Designing an antibody Fv against a bacterial ribosomal subunit interface protein

Target sequence: MRTNIKATGVELTAALKAYVDDKMSMLDKFVGGYEDVYADVEIGKRTKHHKTGDWFFAEANLYLSGRAARQVNEEADLYAAIDKMKDGLAALVRNREKRKNTLFRRGARRIKNFFRPGD

Starting Fv: VH: QVQLVQSGAEVKKPGASVKVSCRASGYTITNTLISWVRQAPGQGLEWMGWILGGRDFPDYSQKLQGRVTMTTDTSTNTVYMELRTLQSDDTAVYYCAREPLPITEDYEGGAFDVWGQGTTVTVSS VL: DVVMTQSPLSLPVTLGQPASISCRSSQSLLLNGENYYLNWFQQGPGQSPRRLIYKASNRASGVPDRFSGSGSGTDFTLKISRVEAEDVGVYYCMQDVTTPYTFGGGTKVEIK

A model of the two together, with the target as the first chain:
Amino acid sequence: MRTNIKATGVELTAALKAYVDDKMSMLDKFVGGYEDVYADVEIGKRTKHHKTGDWFFAEANLYLSGRAARQVNEEADLYAAIDKMKDGLAALVRNREKRKNTLFRRGARRIKNFFRPGD
Amino acid sequence: QVQLVQSGAEVKKPGASVKVSCRASGYTITNTLISWVRQAPGQGLEWMGWILGGRDFPDYSQKLQGRVTMTTDTSTNTVYMELRTLQSDDTAVYYCAREPLPITEDYEGGAFDVWGQGTTVTVSS
Amino acid sequence: DVVMTQSPLSLPVTLGQPASISCRSSQSLLLNGENYYLNWFQQGPGQSPRRLIYKASNRASGVPDRFSGSGSGTDFTLKISRVEAEDVGVYYCMQDVTTPYTFGGGTKVEIK
């Protein structure tokens, strides 16, 4: 899928971009029933961190036919954060029949998340 | 001191395989990229692919796809490159080279800040 | 694949004189609107390559200040302000903006 990537507190190298694109491409098999599929992904390092070392995050907004699913993961390892972000998105899309929380109401700072129940 | 130390020279016959090792010292290969680059006699440099230490994330040049496998062993801090179905035009010096990751404290940028000493592989009948 | 073209292929120089090597890419090496991902390496006779310049203009640690890189977009230059005997060898540019990483064909620097 088309993926727009932003990096914060780390340099977005060809290797990091390739890693995110690879992980997001693993979702392609779950989103084939939707139109206008794309994702906005932010990865990076927190500007403040605790004494135990650096803290990394991966955040995605996955857009499916004009509606969004959002996932955020924070880990001590950037690649682990990206992996878990992808797994969380996969769970949100795949479990639509058993997970009816496919919409968030639009709020001041929220993006509406929507999954349609499917077979 | 950061170093990459490669296994010794090899002589192979066409159709055989070769597995070259690259042992890192002075840093841990976990979550770092190691690329392999080769140089045929009197020729330029050719990127073969990379692998991310401790993760299943190889990327191979299309020319070598299907013949090359790169693996890591984080317990010995070592990367391996195996090239199968060797032919005479695979005769080259094989280098490992690291790419610093943008998530480390000492990151200055760029690729291939440290190179191995090279491993000569000769393929002859 | 990004094609990297170096010129000249052979560069005989006189000790103490300047030298200049050109590298051109088939597409922009700009990533994220910020940096040009172009590296320069030197390979002395019988040696492994060593990095001189990264991100077009940044000198690597331990590299003498007589080496400088410049350029943008698709056109890049490595300059040696005063060539020394140790500067002989083959110089390569390489892009690391996208895989496969690709090298220029090399420029052989020799003392005449």

The site comprises the target's G9 to T13 loop, the helix from A14 to D22, and a patch around D77, Y79 and D83. Binder residues carry H: (heavy chain) or L: (light chain), target residues have no prefix, and numbering is sequential along each chain. All structures and binding changes here are computed predictions, unconfirmed by measurement.

1. Q: What comes of swapping E to Q at position H:99 and Y to R at position L:37?
A: The modelled interface improves, and both swaps are kept. L:Y37 hydrogen-bonds to E11, whereas L:R37 forms a salt bridge with it, plausibly a better match for an acid. H:Q99 sheds a negative charge and only grazes T13. Either swap could be responsible.

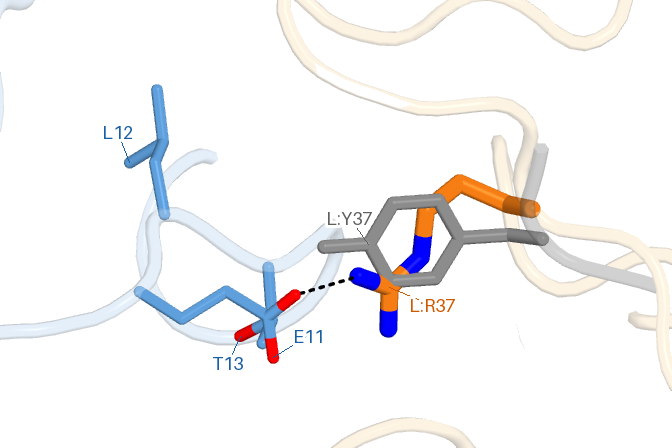
Y to R at position L:37 near E11, L12 and T13, with the old side chain gray, the new one orange and target residues blue. Each close-up shows one of several predicted models, with close polar atoms joined by dashes; the text counts only contacts that most of the models share.

2. Q: How do L to I at position H:101 and N to D at position L:32 fare?
A: The calculation favors the pair, giving a new best design so far. L:D32 still rests on L12 but loses asparagine's hydrogen bond to the I5 backbone. Position H:101 has no steady contact either way. The gain may be indirect, since the H:G110 backbone now bonds to E11 and L:L31 reaches L12.

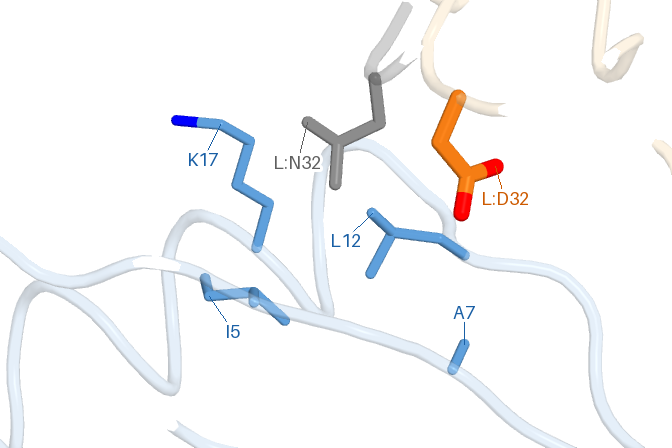
N to D at position L:32, beside I5, A7, L12 and K17.

3. Q: What about F to H at position H:57, G to A at H:109 and T to Y at L:98?
A: The variant is far inferior by the score and is dropped. It cannot be placed reliably on the target. H:F57 lies against A18, Y19 and D22, a surface that may suit polar histidine less, though the other two swaps add bulk that could also interfere.

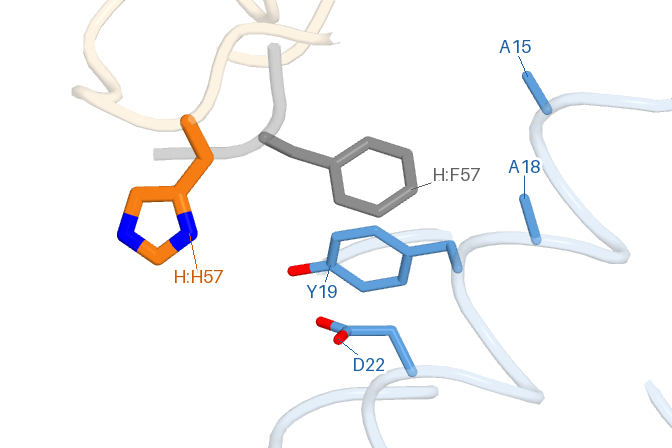
F to H at position H:57, overlaid on the earlier pose with A15, A18, Y19 and D22.

4. Q: What follows from I to L at position H:103 and L to F at position L:31?
A: The modelled interface deteriorates, so neither stays. H:L103 adds contact with V10 and L78, and L:F31 with A14. However, the hydrogen bonds from H:G110 to E11 and from L:N35 to the L12 backbone disappear, perhaps outweighing the extra packing.

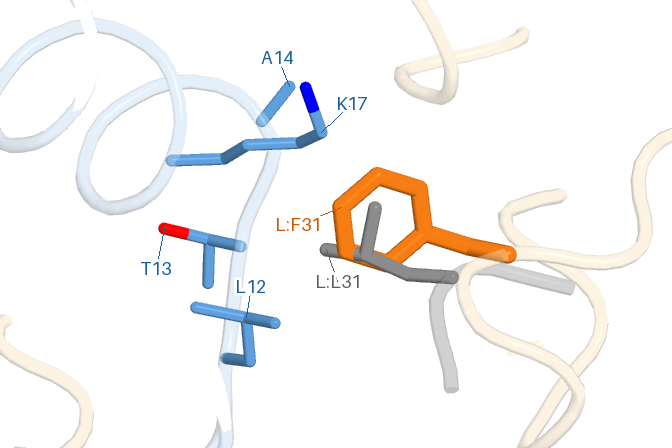
L to F at position L:31, beside L12, T13, A14 and K17.

5. Q: And F to I at position H:57 with N to R at position L:35?
A: A much weaker binder is expected, and the pair is discarded. The swaps remove the ring lying on the helix and the amide bonded to the L12 backbone. With no dependable pose, their effects cannot be traced.

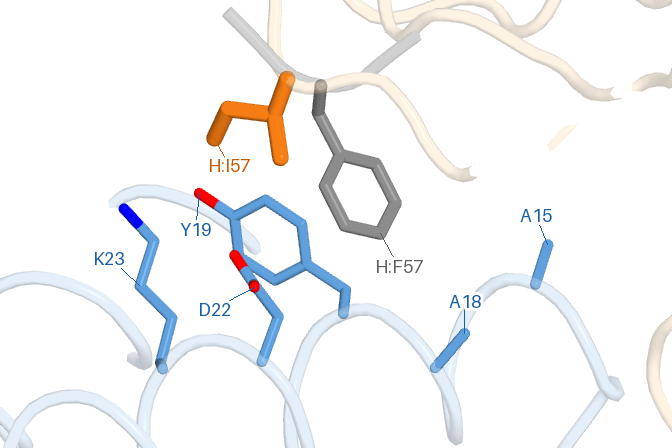
F to I at position H:57, with A15, A18, Y19, D22 and K23.

6. Q: What happens with L to D at position H:52, Y to R at H:107 and L to F at L:31?
A: The calculation strongly disfavors the set, which is dropped. No trustworthy pose emerges. Aspartate puts a charge where H:L52 nestles against Y19 and Y79, a likely penalty, and the tyrosine that bonds to E11 is gone too.

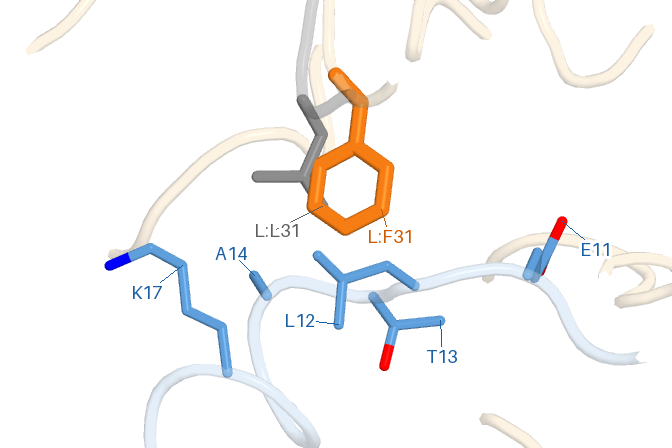
L to F at position L:31, overlaid on the earlier pose with E11, L12, T13, A14 and K17.

7. Q: How do P to I at position H:102, T to S at H:104 and Y to W at H:107 fare?
A: The modelled interface deteriorates sharply, and none is kept. H:I102 settles against F56 and L78, but H:I103 loses F56. Neither H:S104 nor H:W107 holds a steady contact, so the loss of tyrosine's grip on E11 is a plausible cause.

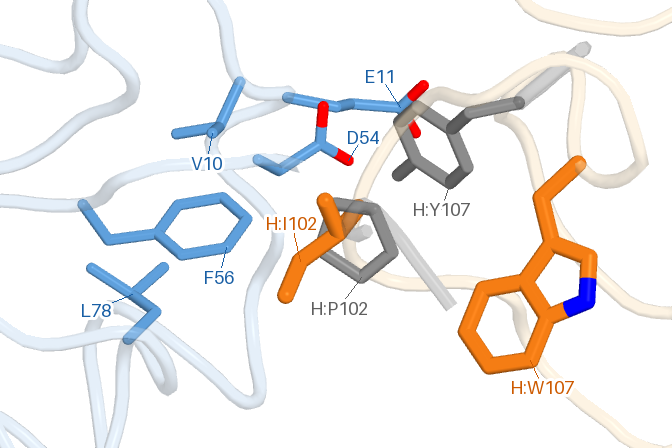
P to I at position H:102 and Y to W at H:107, with V10, E11, D54, F56 and L78.

8. Q: What about Y to A at position H:107, G to Q at H:110 and K to Y at L:55?
A: This variant is far inferior by the score and is set aside. Both heavy-chain positions let go of E11, and L:Y55 offers it a neutral hydrogen bond in place of lysine's salt bridge. The carboxylate probably ends up short of partners.

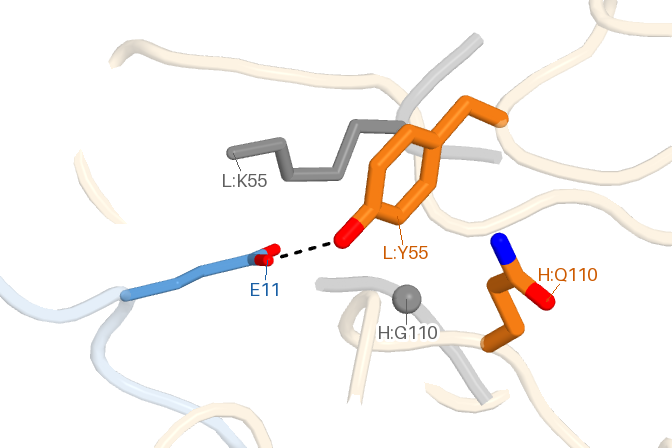
K to Y at position L:55 and G to Q at H:110, around E11.

9. Q: What comes of L to M at position H:33, R to K at H:55 and Q to N at H:99?
A: Predicted binding is much weaker, and the swaps are dropped. The pose is uncertain. Beforehand, H:L33 touches A15, while H:R55 lies along Y19 and Y79, hydrogen-bonds to Y19 and pairs with D83. Lysine keeps the charge but lacks arginine's flat, multi-donor tip, which may matter here.

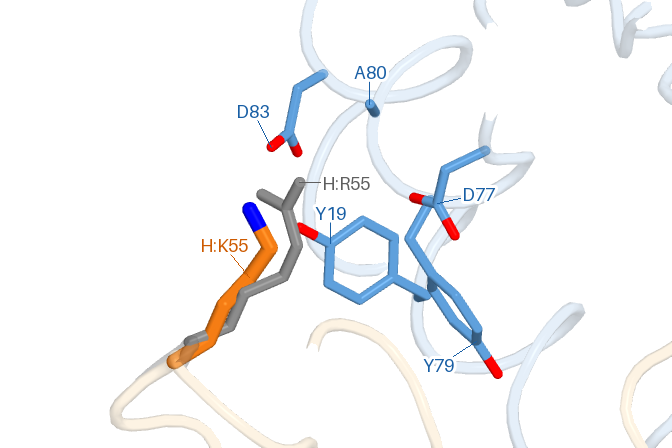
R to K at position H:55, overlaid on the earlier pose with Y19, D77, Y79, A80 and D83.

10. Q: And R to F at position H:55 with Y to N at position H:107?
A: The pair is heavily disfavored by the calculation and is not kept. There is no reliable pose to inspect, but phenylalanine cannot form a salt bridge with D83, and asparagine may be too short to reach E11.

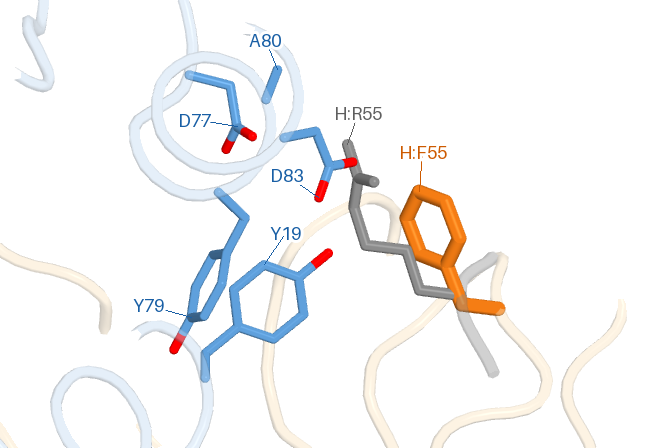
R to F at position H:55, overlaid on the earlier pose with Y19, D77, Y79, A80 and D83.

11. Q: What follows from P to E at position H:102 and L to F at position L:31?
A: The result is inferior by the score, so the best design so far stands. L:F31 extends to A14 and K17, but L:N35 loses its bond to L12 and H:I103 leaves F56. H:E102 only brushes F56, and its charge may sit poorly by that ring.

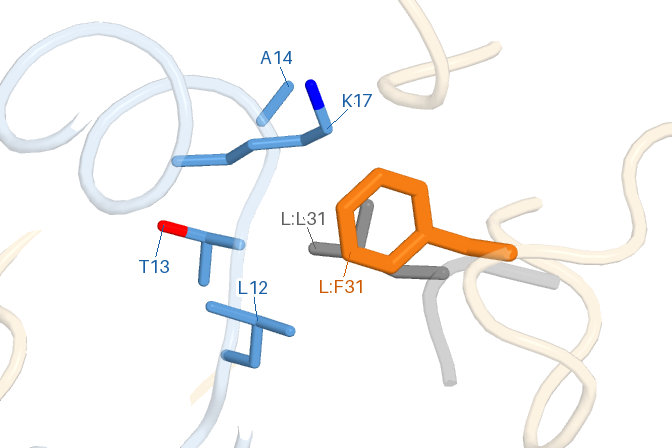
L to F at position L:31, with L12, T13, A14 and K17.

12. Q: How do F to I at position H:57 and D to M at position L:32 fare?
A: The modelled interface deteriorates greatly, and both are discarded. The binder finds no convincing placement. Round 5 shares the isoleucine and the outcome, which casts suspicion on losing the H:57 ring, although the swap beside L12 could contribute.

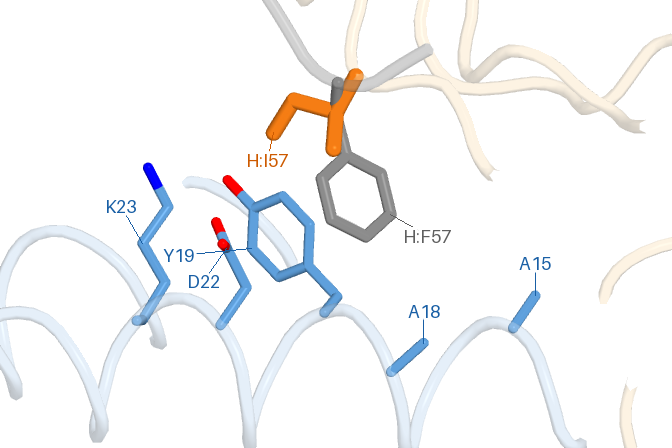
F to I at position H:57, near A15, A18, Y19, D22 and K23.

13. Q: What happens with F to L at position H:57, Y to F at H:107 and E to D at L:34?
A: This is expected to be a far weaker binder and is dropped. The binder shifts on the target, and H:L57 keeps Y19 and D22 but misses A18. H:F107, lacking the hydroxyl to donate a hydrogen bond, loses E11. Position L:34 has no lasting contact in either form.

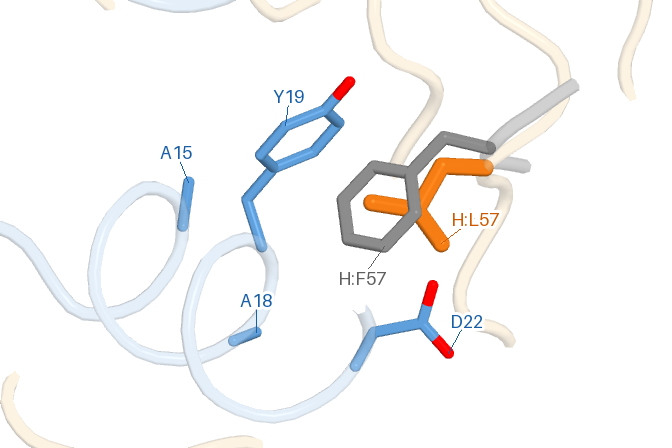
F to L at position H:57, with A15, A18, Y19 and D22.

14. Q: What about L to V at position L:29, L to F at L:31 and P to R at L:100?
A: The variant is superior by the score and becomes the best design so far. L:F31 adds A14 and K17 to leucine's L12 and T13, and L:T99 now meets A14, though the H:G110 bond to E11 goes. Neither L:V29 nor L:R100 steadily touches the target, so they may act through loop shape. Since L:F31 also appears in losing rounds, it cannot take sole credit.

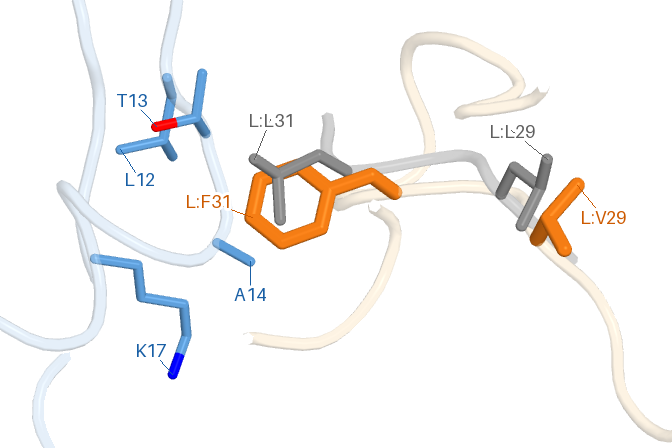
L to F at position L:31 and L to V at L:29, with L12, T13, A14 and K17.

15. Q: What comes of R to T at position H:55 and T to Y at position L:98?
A: The calculation strongly disfavors them, and neither stays. Short, neutral H:T55 forfeits arginine's salt bridges to D77 and D83 and its contact with Y19 and Y79. The binder moves, with L:Y98 meeting R116, P117 and G118 at the target's tail, which suggests a lost anchor.

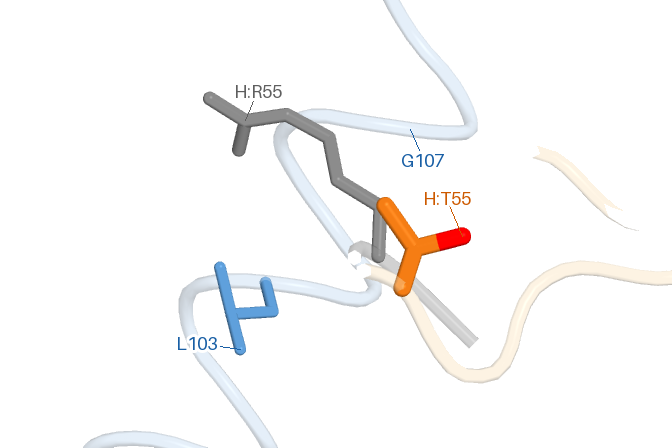
R to T at position H:55, with the old binder overlaid on the new pose near target L103 and G107.

16. Q: And F to L at position H:57 with F to I at position L:31?
A: The modelled interface deteriorates severely, so the pair is dropped. H:L57 retains only Y19, and L:I31 gives up A14 and K17. The smaller side chains apparently cover the helix too sparsely, even though L:N35 regains its bond to the L12 backbone.

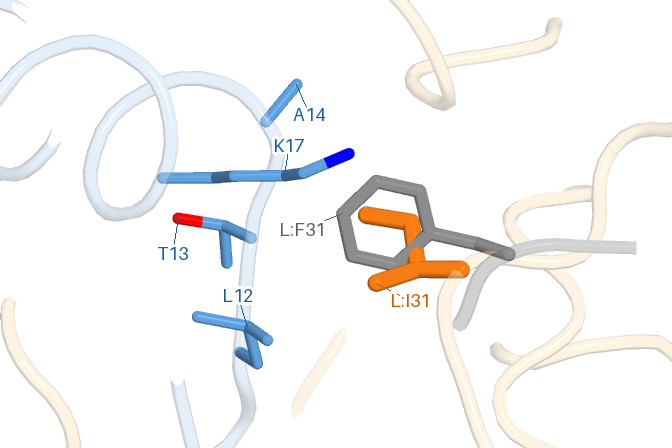
F to I at position L:31, beside L12, T13, A14 and K17.

17. Q: How do R to Q at position H:55 and Y to T at position L:101 fare?
A: They are far inferior by the score and are not kept. No credible pose results. Neutral glutamine cannot form arginine's salt bridges with D77 and D83, a likely cost. L:Y101 has no steady target contact but might support the binder's own structure.

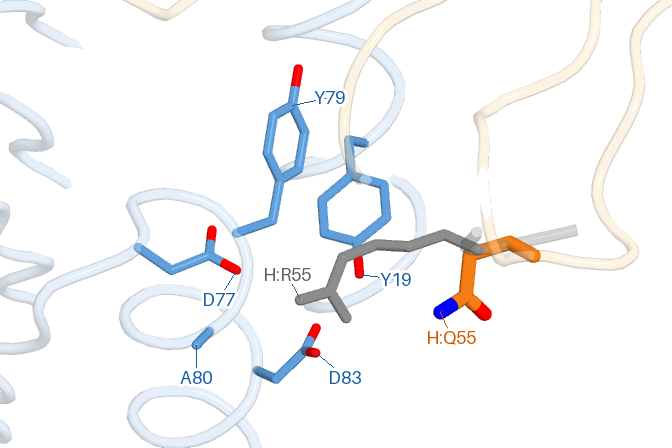
R to Q at position H:55, overlaid on the earlier pose with Y19, D77, Y79, A80 and D83.

The best design overall comes from round 14 and also carries the swaps of rounds 1 and 2. It is far superior to the start by the score, and its interface is predicted with confidence.

Final Fv: VH: QVQLVQSGAEVKKPGASVKVSCRASGYTITNTLISWVRQAPGQGLEWMGWILGGRDFPDYSQKLQGRVTMTTDTSTNTVYMELRTLQSDDTAVYYCARQPIPITEDYEGGAFDVWGQGTTVTVSS VL: DVVMTQSPLSLPVTLGQPASISCRSSQSVLFDGENYRLNWFQQGPGQSPRRLIYKASNRASGVPDRFSGSGSGTDFTLKISRVEAEDVGVYYCMQDVTTRYTFGGGTKVEIK

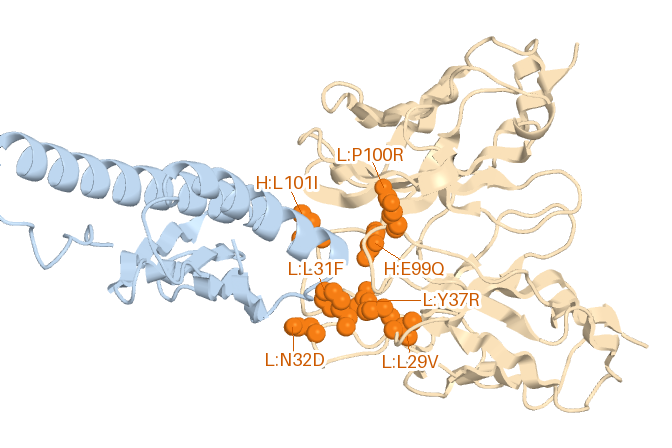
The whole final complex, with the target pale blue, the binder pale orange and side chains that differ from the start as orange spheres.

Against this target, the predictions favor surrounding E11 with positive charges and hydrogen-bond donors: L:R37, L:K55 and H:Y107. They favor arginine at H:55, which pairs with D77 and D83 while lying against Y19 and Y79. Along the helix they favor nonpolar cover, with H:L33 and H:W50 on A15, H:L52 on Y19 and neighbouring Y79, and H:F57 across A18, Y19 and D22. L:F31 extends that cover to A14 and K17, but comes out ahead only in the round that also brings L:V29 and L:R100.

The predictions argue against replacing H:R55, H:F57 or H:Y107, even with close chemical relatives. Every variant that does so is strongly disfavored, although each carries other swaps as well. More tentatively, they discourage acids at H:52 and H:102, beside the target's aromatic rings, and extra packing that comes with a loss of several polar contacts around E11 and L12.